# Shaping a minibinder for a pyridoxamine 5'-phosphate oxidase family protein

A tyrosine sits on a loop of the target, offering its broad ring beside a stretch of β-strands. The target is a pyridoxamine 5'-phosphate oxidase family protein from Paracoccaceae, and facing it is a 79-residue minibinder with three helices and a tail.

Target sequence: MRVTEELAAFVSGPVLMTIGTRDAANRPMIARGTGGRAWDDRGGISLAISGWLWPETVANLRANGMISATFVRPDTYEAFQLKGRARLRDPEPSEREAGGRYVREAAAMLNRLEIPLALIACWLTDRDLVIADFTVDRVFEQTPGPRAGRVVA

Starting binder: MSQIEKLERRLEYLKEARERRPDDDPLNPIIDSLIRRGERAIEKLKRAPENGDDPDDAVQYAAQAAFAVVGTAIPLPRR

Computed backbone of the complex, before any changes:
Amino acid sequence: MRVTEELAAFVSGPVLMTIGTRDAANRPMIARGTGGRAWDDRGGISLAISGWLWPETVANLRANGMISATFVRPDTYEAFQLKGRARLRDPEPSEREAGGRYVREAAAMLNRLEIPLALIACWLTDRDLVIADFTVDRVFEQTPGPRAGRVVA
Amino acid sequence: MSQIEKLERRLEYLKEARERRPDDDPLNPIIDSLIRRGERAIEKLKRAPENGDDPDDAVQYAAQAAFAVVGTAIPLPRR
Repeated sequence: MRVTEELAAFVSGPVLMTIGTRDAANRPMIARGTGGRAWDDRGGISLAISGWLWPETVANLRANGMISATFVRPDTYEAFQLKGRARLRDPEPSEREAGGRYVREAAAMLNRLEIPLALIACWLTDRDLVIADFTVDRVFEQTPGPRAGRVVA
Repeated sequence: MSQIEKLERRLEYLKEARERRPDDDPLNPIIDSLIRRGERAIEKLKRAPENGDDPDDAVQYAAQAAFAVVGTAIPLPRR
């Protein structure tokens, strides 16, 4: 499905993300992402993932492509989960640069929210990025409140 | 330590953070929602292999549980 203009702006904005994958035995693996961007045609999104810190997540995505990513604005808690299928590729130089920019901007944002560096240093990284190009099959509202968990697309 | 055990530990810290806040803290409704959703997502993750559910459900519940317990910027309780 196509990503709306609003969701495209949201996923590339000042957000944190969590990524769910699973292996062939349906065992879950949880990771973080290092930035996301909707494609120009909005047919999907590209998401950066550290293969250094999250090698099992990368392995799961290579094996089956099943992915769910939840994006959250940490200042407002507005959140959406995108579920779909991914294919992996190496990053272009501009995507490596965008990953570094994401790390710096996310660190600055969390510092303004008074989140201690010790809590973020263990997961906020741009080392050895892999790009997941994924098409979106479903979108869920995840903003805390009465609509949390609803299918919205 | 398994992913589920890590999530359960983080859920306990979130509950401790809730207990330490004054009753009128504006984050309380958000924290309560995250606790409730984290509990539900973790329970579904535990049952997904046994229920014969769609394999994609584990992916969804893993991302939901991670969002609820580690994906937000809620400070942990002080000791």

The structures and the effect of every substitution are computer predictions, not measurements. Each design is compared with its parent, the best binder so far, beginning with the starting sequence.

## L to F at position 7

What does an aromatic ring do in place of the binder's L7, which rests on target I30 from helix 1? Predicted affinity decreases. F7 still meets target I30, but the tail loses contacts with target Y77 and I115. The ring may fit less well than leucine, shifting the binder.

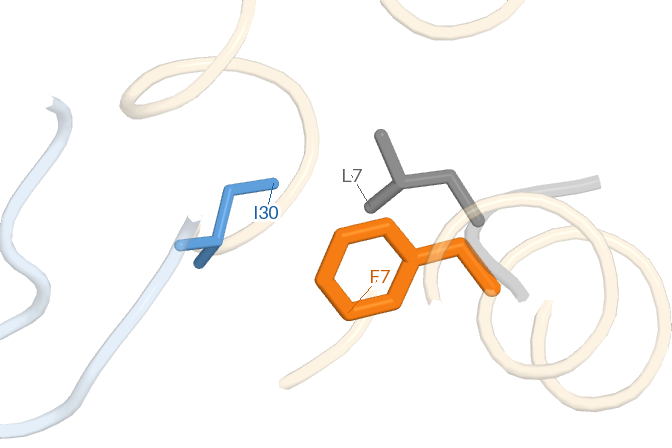
L to F at position 7 beside target I30, with the old side chain gray, the new one orange and the target blue. The close-ups each come from a single predicted structure, whose polar contacts are dashed; only those that persist from model to model count as bonds in the text.

## L to A at position 7

And if the same leucine against target I30 shrinks to alanine? This is predicted to weaken binding. The model cannot place the binder reliably, but with both a larger and a smaller residue disfavored, leucine's size seems to suit the spot.

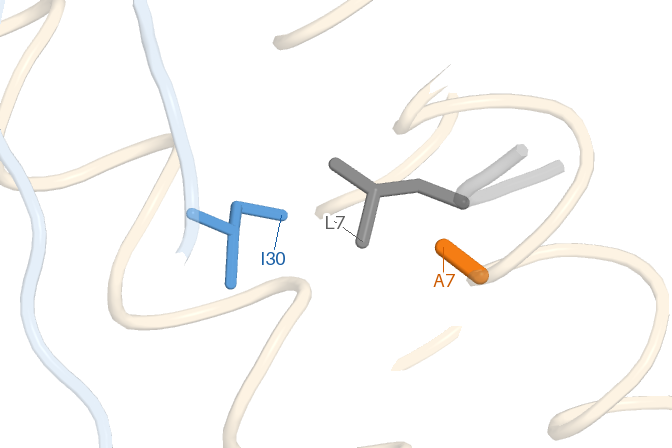
L to A at position 7, with target I30.

## I to L at position 30

The binder's own I30, on helix 2, lies against target Y77 and P144. Can its isomer stand in? The modelled interface deteriorates. L30 keeps both partners, yet binder L27 loses touch with target Y77, so moving the branch may disturb neighboring packing.

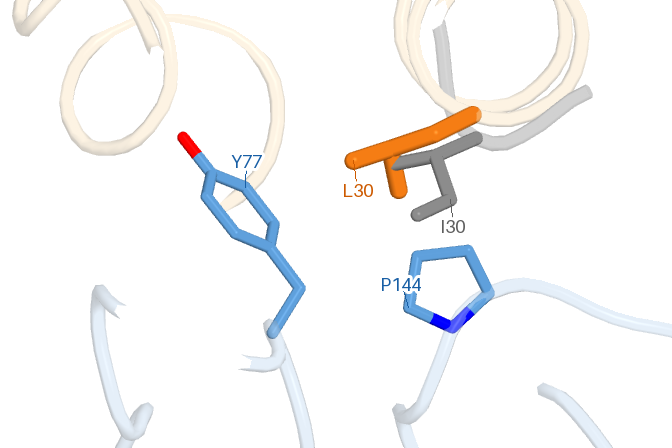
I to L at binder position 30, with target Y77 and P144.

## R to E at position 37 and D to K at position 56

On helix 2, R37 hydrogen-bonds to target Q142 and touches A148. On helix 3, D56 meets target M66 and K83 and forms a salt bridge with R85. What happens when both charges flip?

Predicted affinity decreases sharply, and no dependable pose emerges. A lysine near the target's positive K83 and R85 is plausibly repelled, though the two substitutions cannot be judged separately.

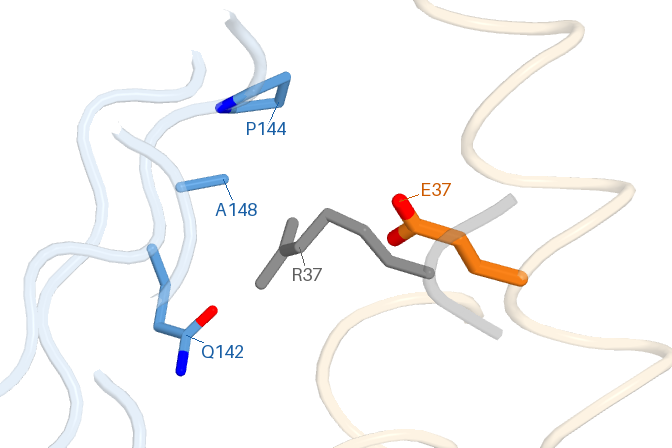
R to E at position 37, with target Q142, P144 and A148.

## F to A at position 67

From helix 3, F67 covers target T70, V72, A79 and Q142. How does a methyl group compare? The design is less likely to bind, by the model. A67 reaches only target T70, probably leaving much of this patch uncovered.

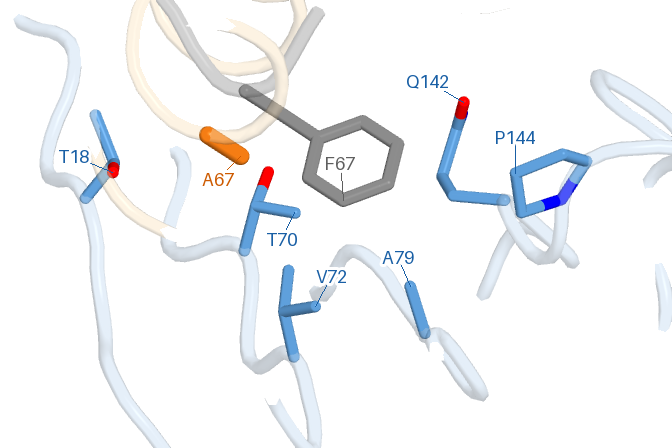
F to A at position 67, with target residues including T70, V72, A79 and Q142.

## I to N at position 74

In the tail, I74 leans on target Y77. What does a polar amide do here? It is predicted to be harmful, and the binder's placement becomes uncertain. Losing a nonpolar partner for the tyrosine ring is one possible cause.

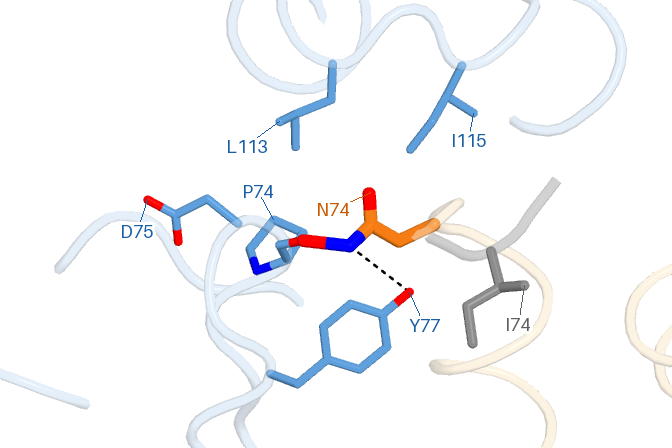
I to N at position 74, with target residues including Y77, L113 and I115.

## A to I at position 48 and D to G at position 57

A48 on helix 2 just grazes target N26, as D57 on helix 3 does target K83. What comes of changing both? The modelled interface deteriorates badly, leaving no trustworthy pose to inspect. Isoleucine could crowd its surroundings, or flexible glycine could loosen helix 3, but neither is tested alone.

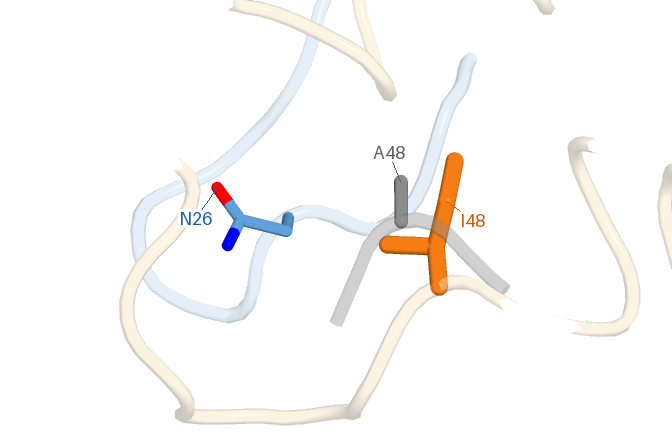
A to I at position 48, with target N26.

## Q to M at position 3 and V to Y at position 70

Q3 on helix 1 touches target M29 and hydrogen-bonds to the backbone of target I30. V70 on helix 3 bonds through its backbone to target R32. How do methionine and tyrosine fare?

Predicted affinity increases, and this design becomes the parent. M3 lies along target P28, M29 and I30, while Y70 keeps the backbone bond and also reaches target I30. Added nonpolar contact likely helps, though either substitution could be responsible.

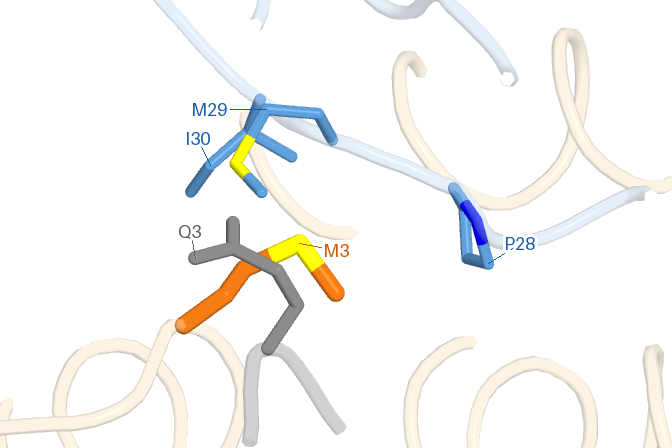
Q to M at position 3, with target P28, M29 and I30.

## P to E at position 49 and A to F at position 62

P49 on helix 2 brushes target N26, and A62 on helix 3 lightly meets target G20, P28, M29 and I30. What do a charge and a ring bring? The pair is predicted to weaken binding greatly. The model settles on no clear arrangement, though crowding at position 62 is a reasonable suspicion.

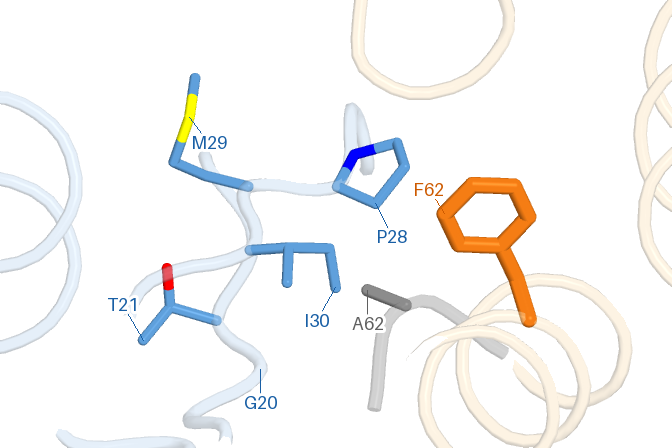
A to F at position 62, with target G20, T21, P28, M29 and I30.

## A to L at position 63

Binder A63 sits against S68 on a target strand. What if it grows to leucine? Predicted affinity decreases. L63 adds target T18, I19, G20 and I30, but binder R37 loses its hydrogen bond to target Q142 and binder L45 leaves target P28. Despite some gains elsewhere, the bulk may push helix 2 out of place.

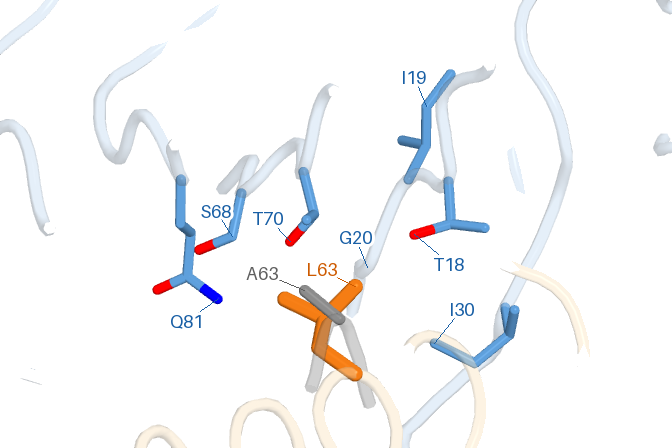
A to L at position 63, with target residues including T18, I19, G20, I30 and S68.

## A to I at position 62

How does isoleucine alone do in place of A62, which skims target G20 and P28 through I30? By the model, the design is far less likely to bind. No reliable pose results, suggesting that helix 3 lies too close to the target here for a bulky side chain.

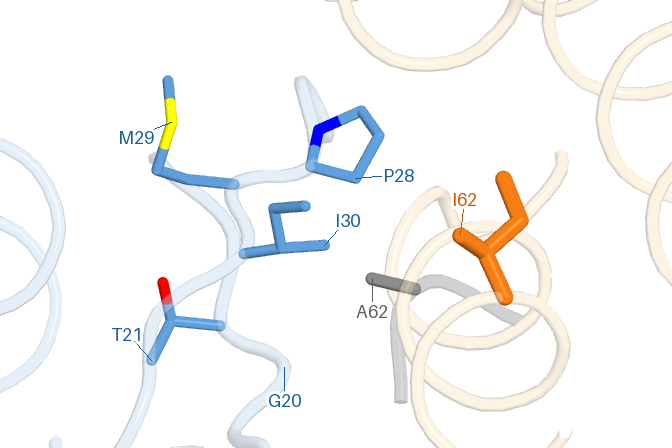
A to I at position 62, laid onto the parent's pose, with target G20, T21, P28, M29 and I30.

## S to D at position 33 and A to F at position 62

S33 on helix 2 only just reaches target P144. What if it becomes aspartate while A62, near target P28, becomes phenylalanine? The combination is predicted to be very harmful.

D33 rests on target P144 and bonds to the G145 backbone, and F62 meets target P28, M29 and I30. However, binder V59 loses target I67 and S68, and binder L45 loses target P28. The ring may be propping the helices away, although the aspartate's share is unknown.

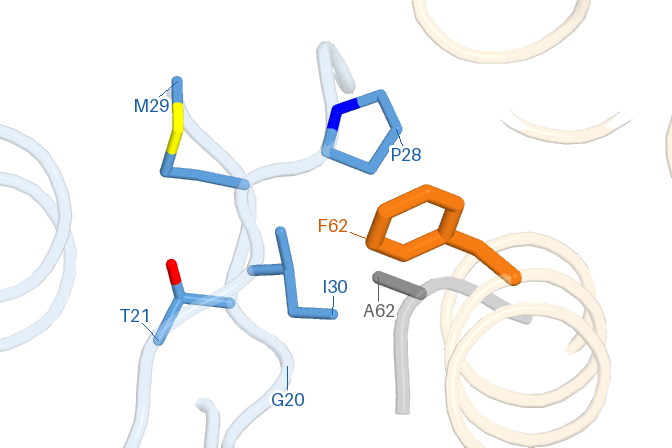
A to F at position 62, with target G20, T21, P28, M29 and I30.

## A to N at position 62 and A to F at position 73

Binder A62 sits lightly by target P28, and the tail's A73 touches target I115. Where do an amide and a ring take the design? The modelled interface deteriorates.

N62 hydrogen-bonds to the backbones of target T21 and M29, and F73 nestles among target L16, L110, I115, L119, I120 and W123. Binder Y70, though, leaves target I30. Enlarging position 62 may cost more than the ring gains, but the pair cannot show whether F73 helps at all.

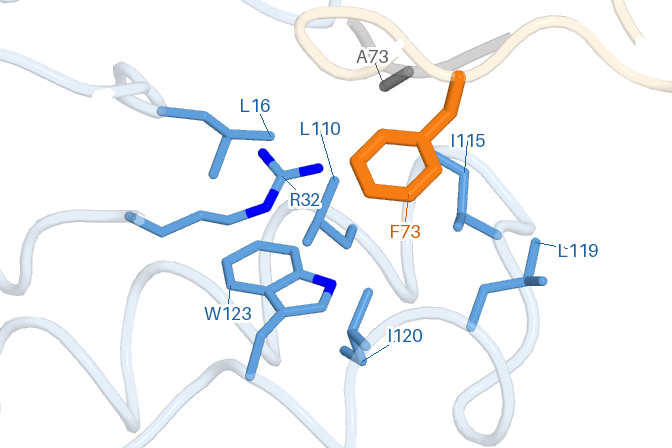
A to F at position 73, with target residues including L16, L110, I115, L119, I120 and W123.

## F to I at position 67

Can isoleucine replace the ring spanning target T70, V72, A79 and Q142? Predicted affinity decreases steeply. I67 keeps target T70 and Q142 but misses V72 and A79, so the ring's reach seems to matter. The contacts do not explain why this drop exceeds alanine's, which came from a different parent.

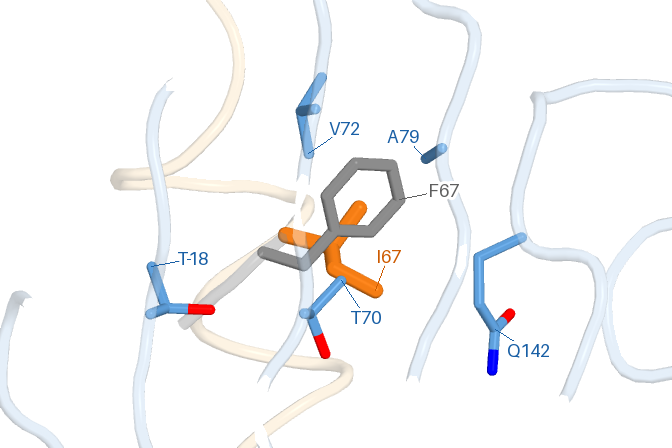
F to I at position 67, with target T18, T70, V72, A79 and Q142.

## A to N at position 58

A58 on helix 3 makes glancing contact with target N26 and P28. What does asparagine do there? It is predicted to strengthen binding and is carried into the new parent. N58 hydrogen-bonds to both the side chain and backbone of target N26, and binder R37 gains a bond to the backbone of target A148. The amide appears to supply polar partners that alanine cannot.

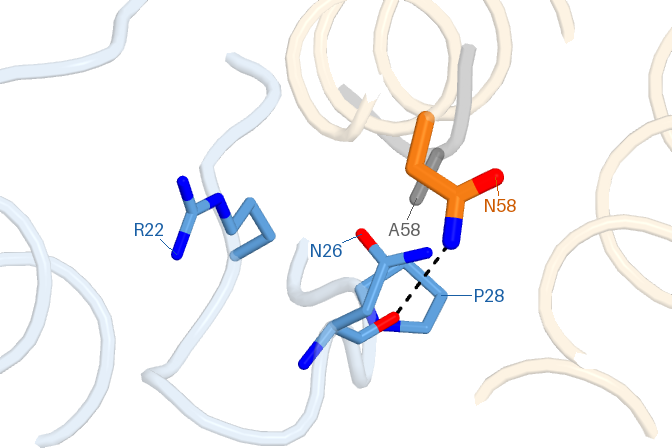
A to N at position 58, with target R22, N26 and P28.

## Y to F at position 70

Binder Y70 lies on target I30 and bonds through its backbone to target R32. Does its hydroxyl matter? Removing it is predicted to be harmless but no real gain, so the parent keeps tyrosine. F70 preserves both interactions and also leans on target R32, suggesting that the hydroxyl contributes little.

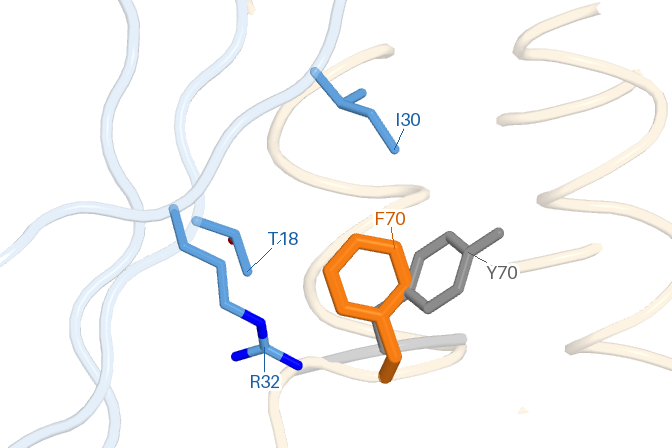
Y to F at position 70, with target T18, I30 and R32.

## I to K at position 74

What if lysine replaces the tail isoleucine resting on target Y77? The modelled interface deteriorates severely. K74 leaves the tyrosine and only skims target I115, while distant contacts with target M29, R22 and K83 slip. As with asparagine, a polar side chain seems ill suited to these nonpolar surroundings.

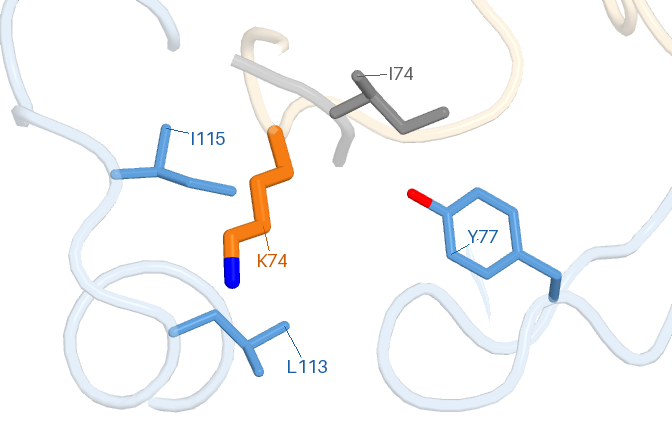
I to K at position 74, with target Y77, L113 and I115.

## P to E at position 49

In this parent, P49 has no consistent contact with the target. What does glutamate do on its own? Predicted affinity increases, and the substitution is kept.

E49 has no lasting partner on the target either. Elsewhere, binder I4 meets target P28, binder L34 meets target Y77 and binder D56 pairs with target R85, while binder I30 leaves that tyrosine and binder R37 loses its hydrogen bonds. These shifts offer no clear explanation, but removing a proline may relax helix 2. The result also points to F62 as the likely problem in the earlier pairing.

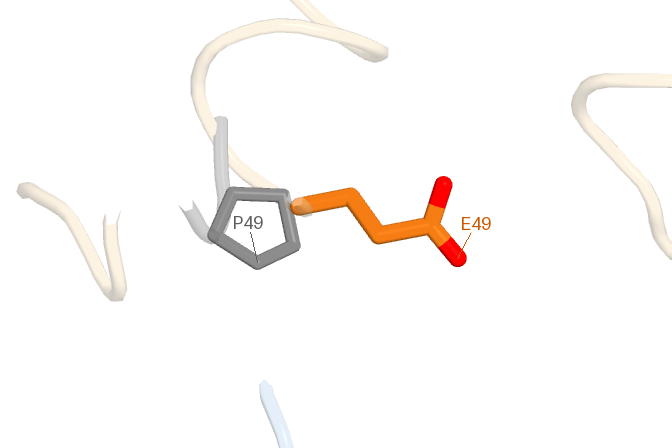
P to E at position 49, with no target residue close enough to draw.

## The best design

The best design carries Q to M at position 3, P to E at position 49, A to N at position 58 and V to Y at position 70. By the model it is far more likely to bind than the start, and its interface is predicted with confidence.

Final binder: MSMIEKLERRLEYLKEARERRPDDDPLNPIIDSLIRRGERAIEKLKRAEENGDDPDDNVQYAAQAAFAVYGTAIPLPRR

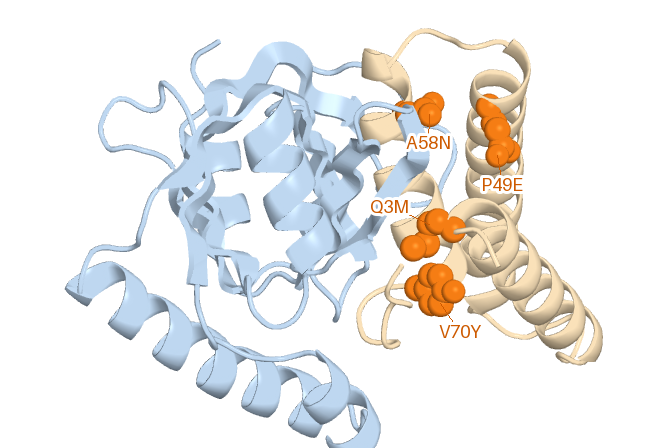
The whole final complex, with the target pale blue, the binder pale orange and side chains that differ from the start as orange spheres.

## What this target wants

The predictions favor a binder whose helix 3 lies close against the target's strands. That helix carries the core of the interface, with nonpolar V59, small alanines at 62 and 63, and the F67 ring reaching target V72 and A79. Polar residues border it: N58 bonds to target N26, and acidic D56 faces target R85.

Around target I30, the model favors methionine at 3 together with tyrosine or phenylalanine at 70. It also prefers leucine at 7, isoleucine at binder positions 30 and 74, and glutamate over proline at 49.

The predictions argue against enlarging 62 or 63, removing the ring at 67, making 74 polar, reversing the charges at 37 and 56 together, or pairing isoleucine at 48 with glycine at 57. Extra contacts alone do not raise predicted affinity here, and they seem most useful when helix 3 stays seated.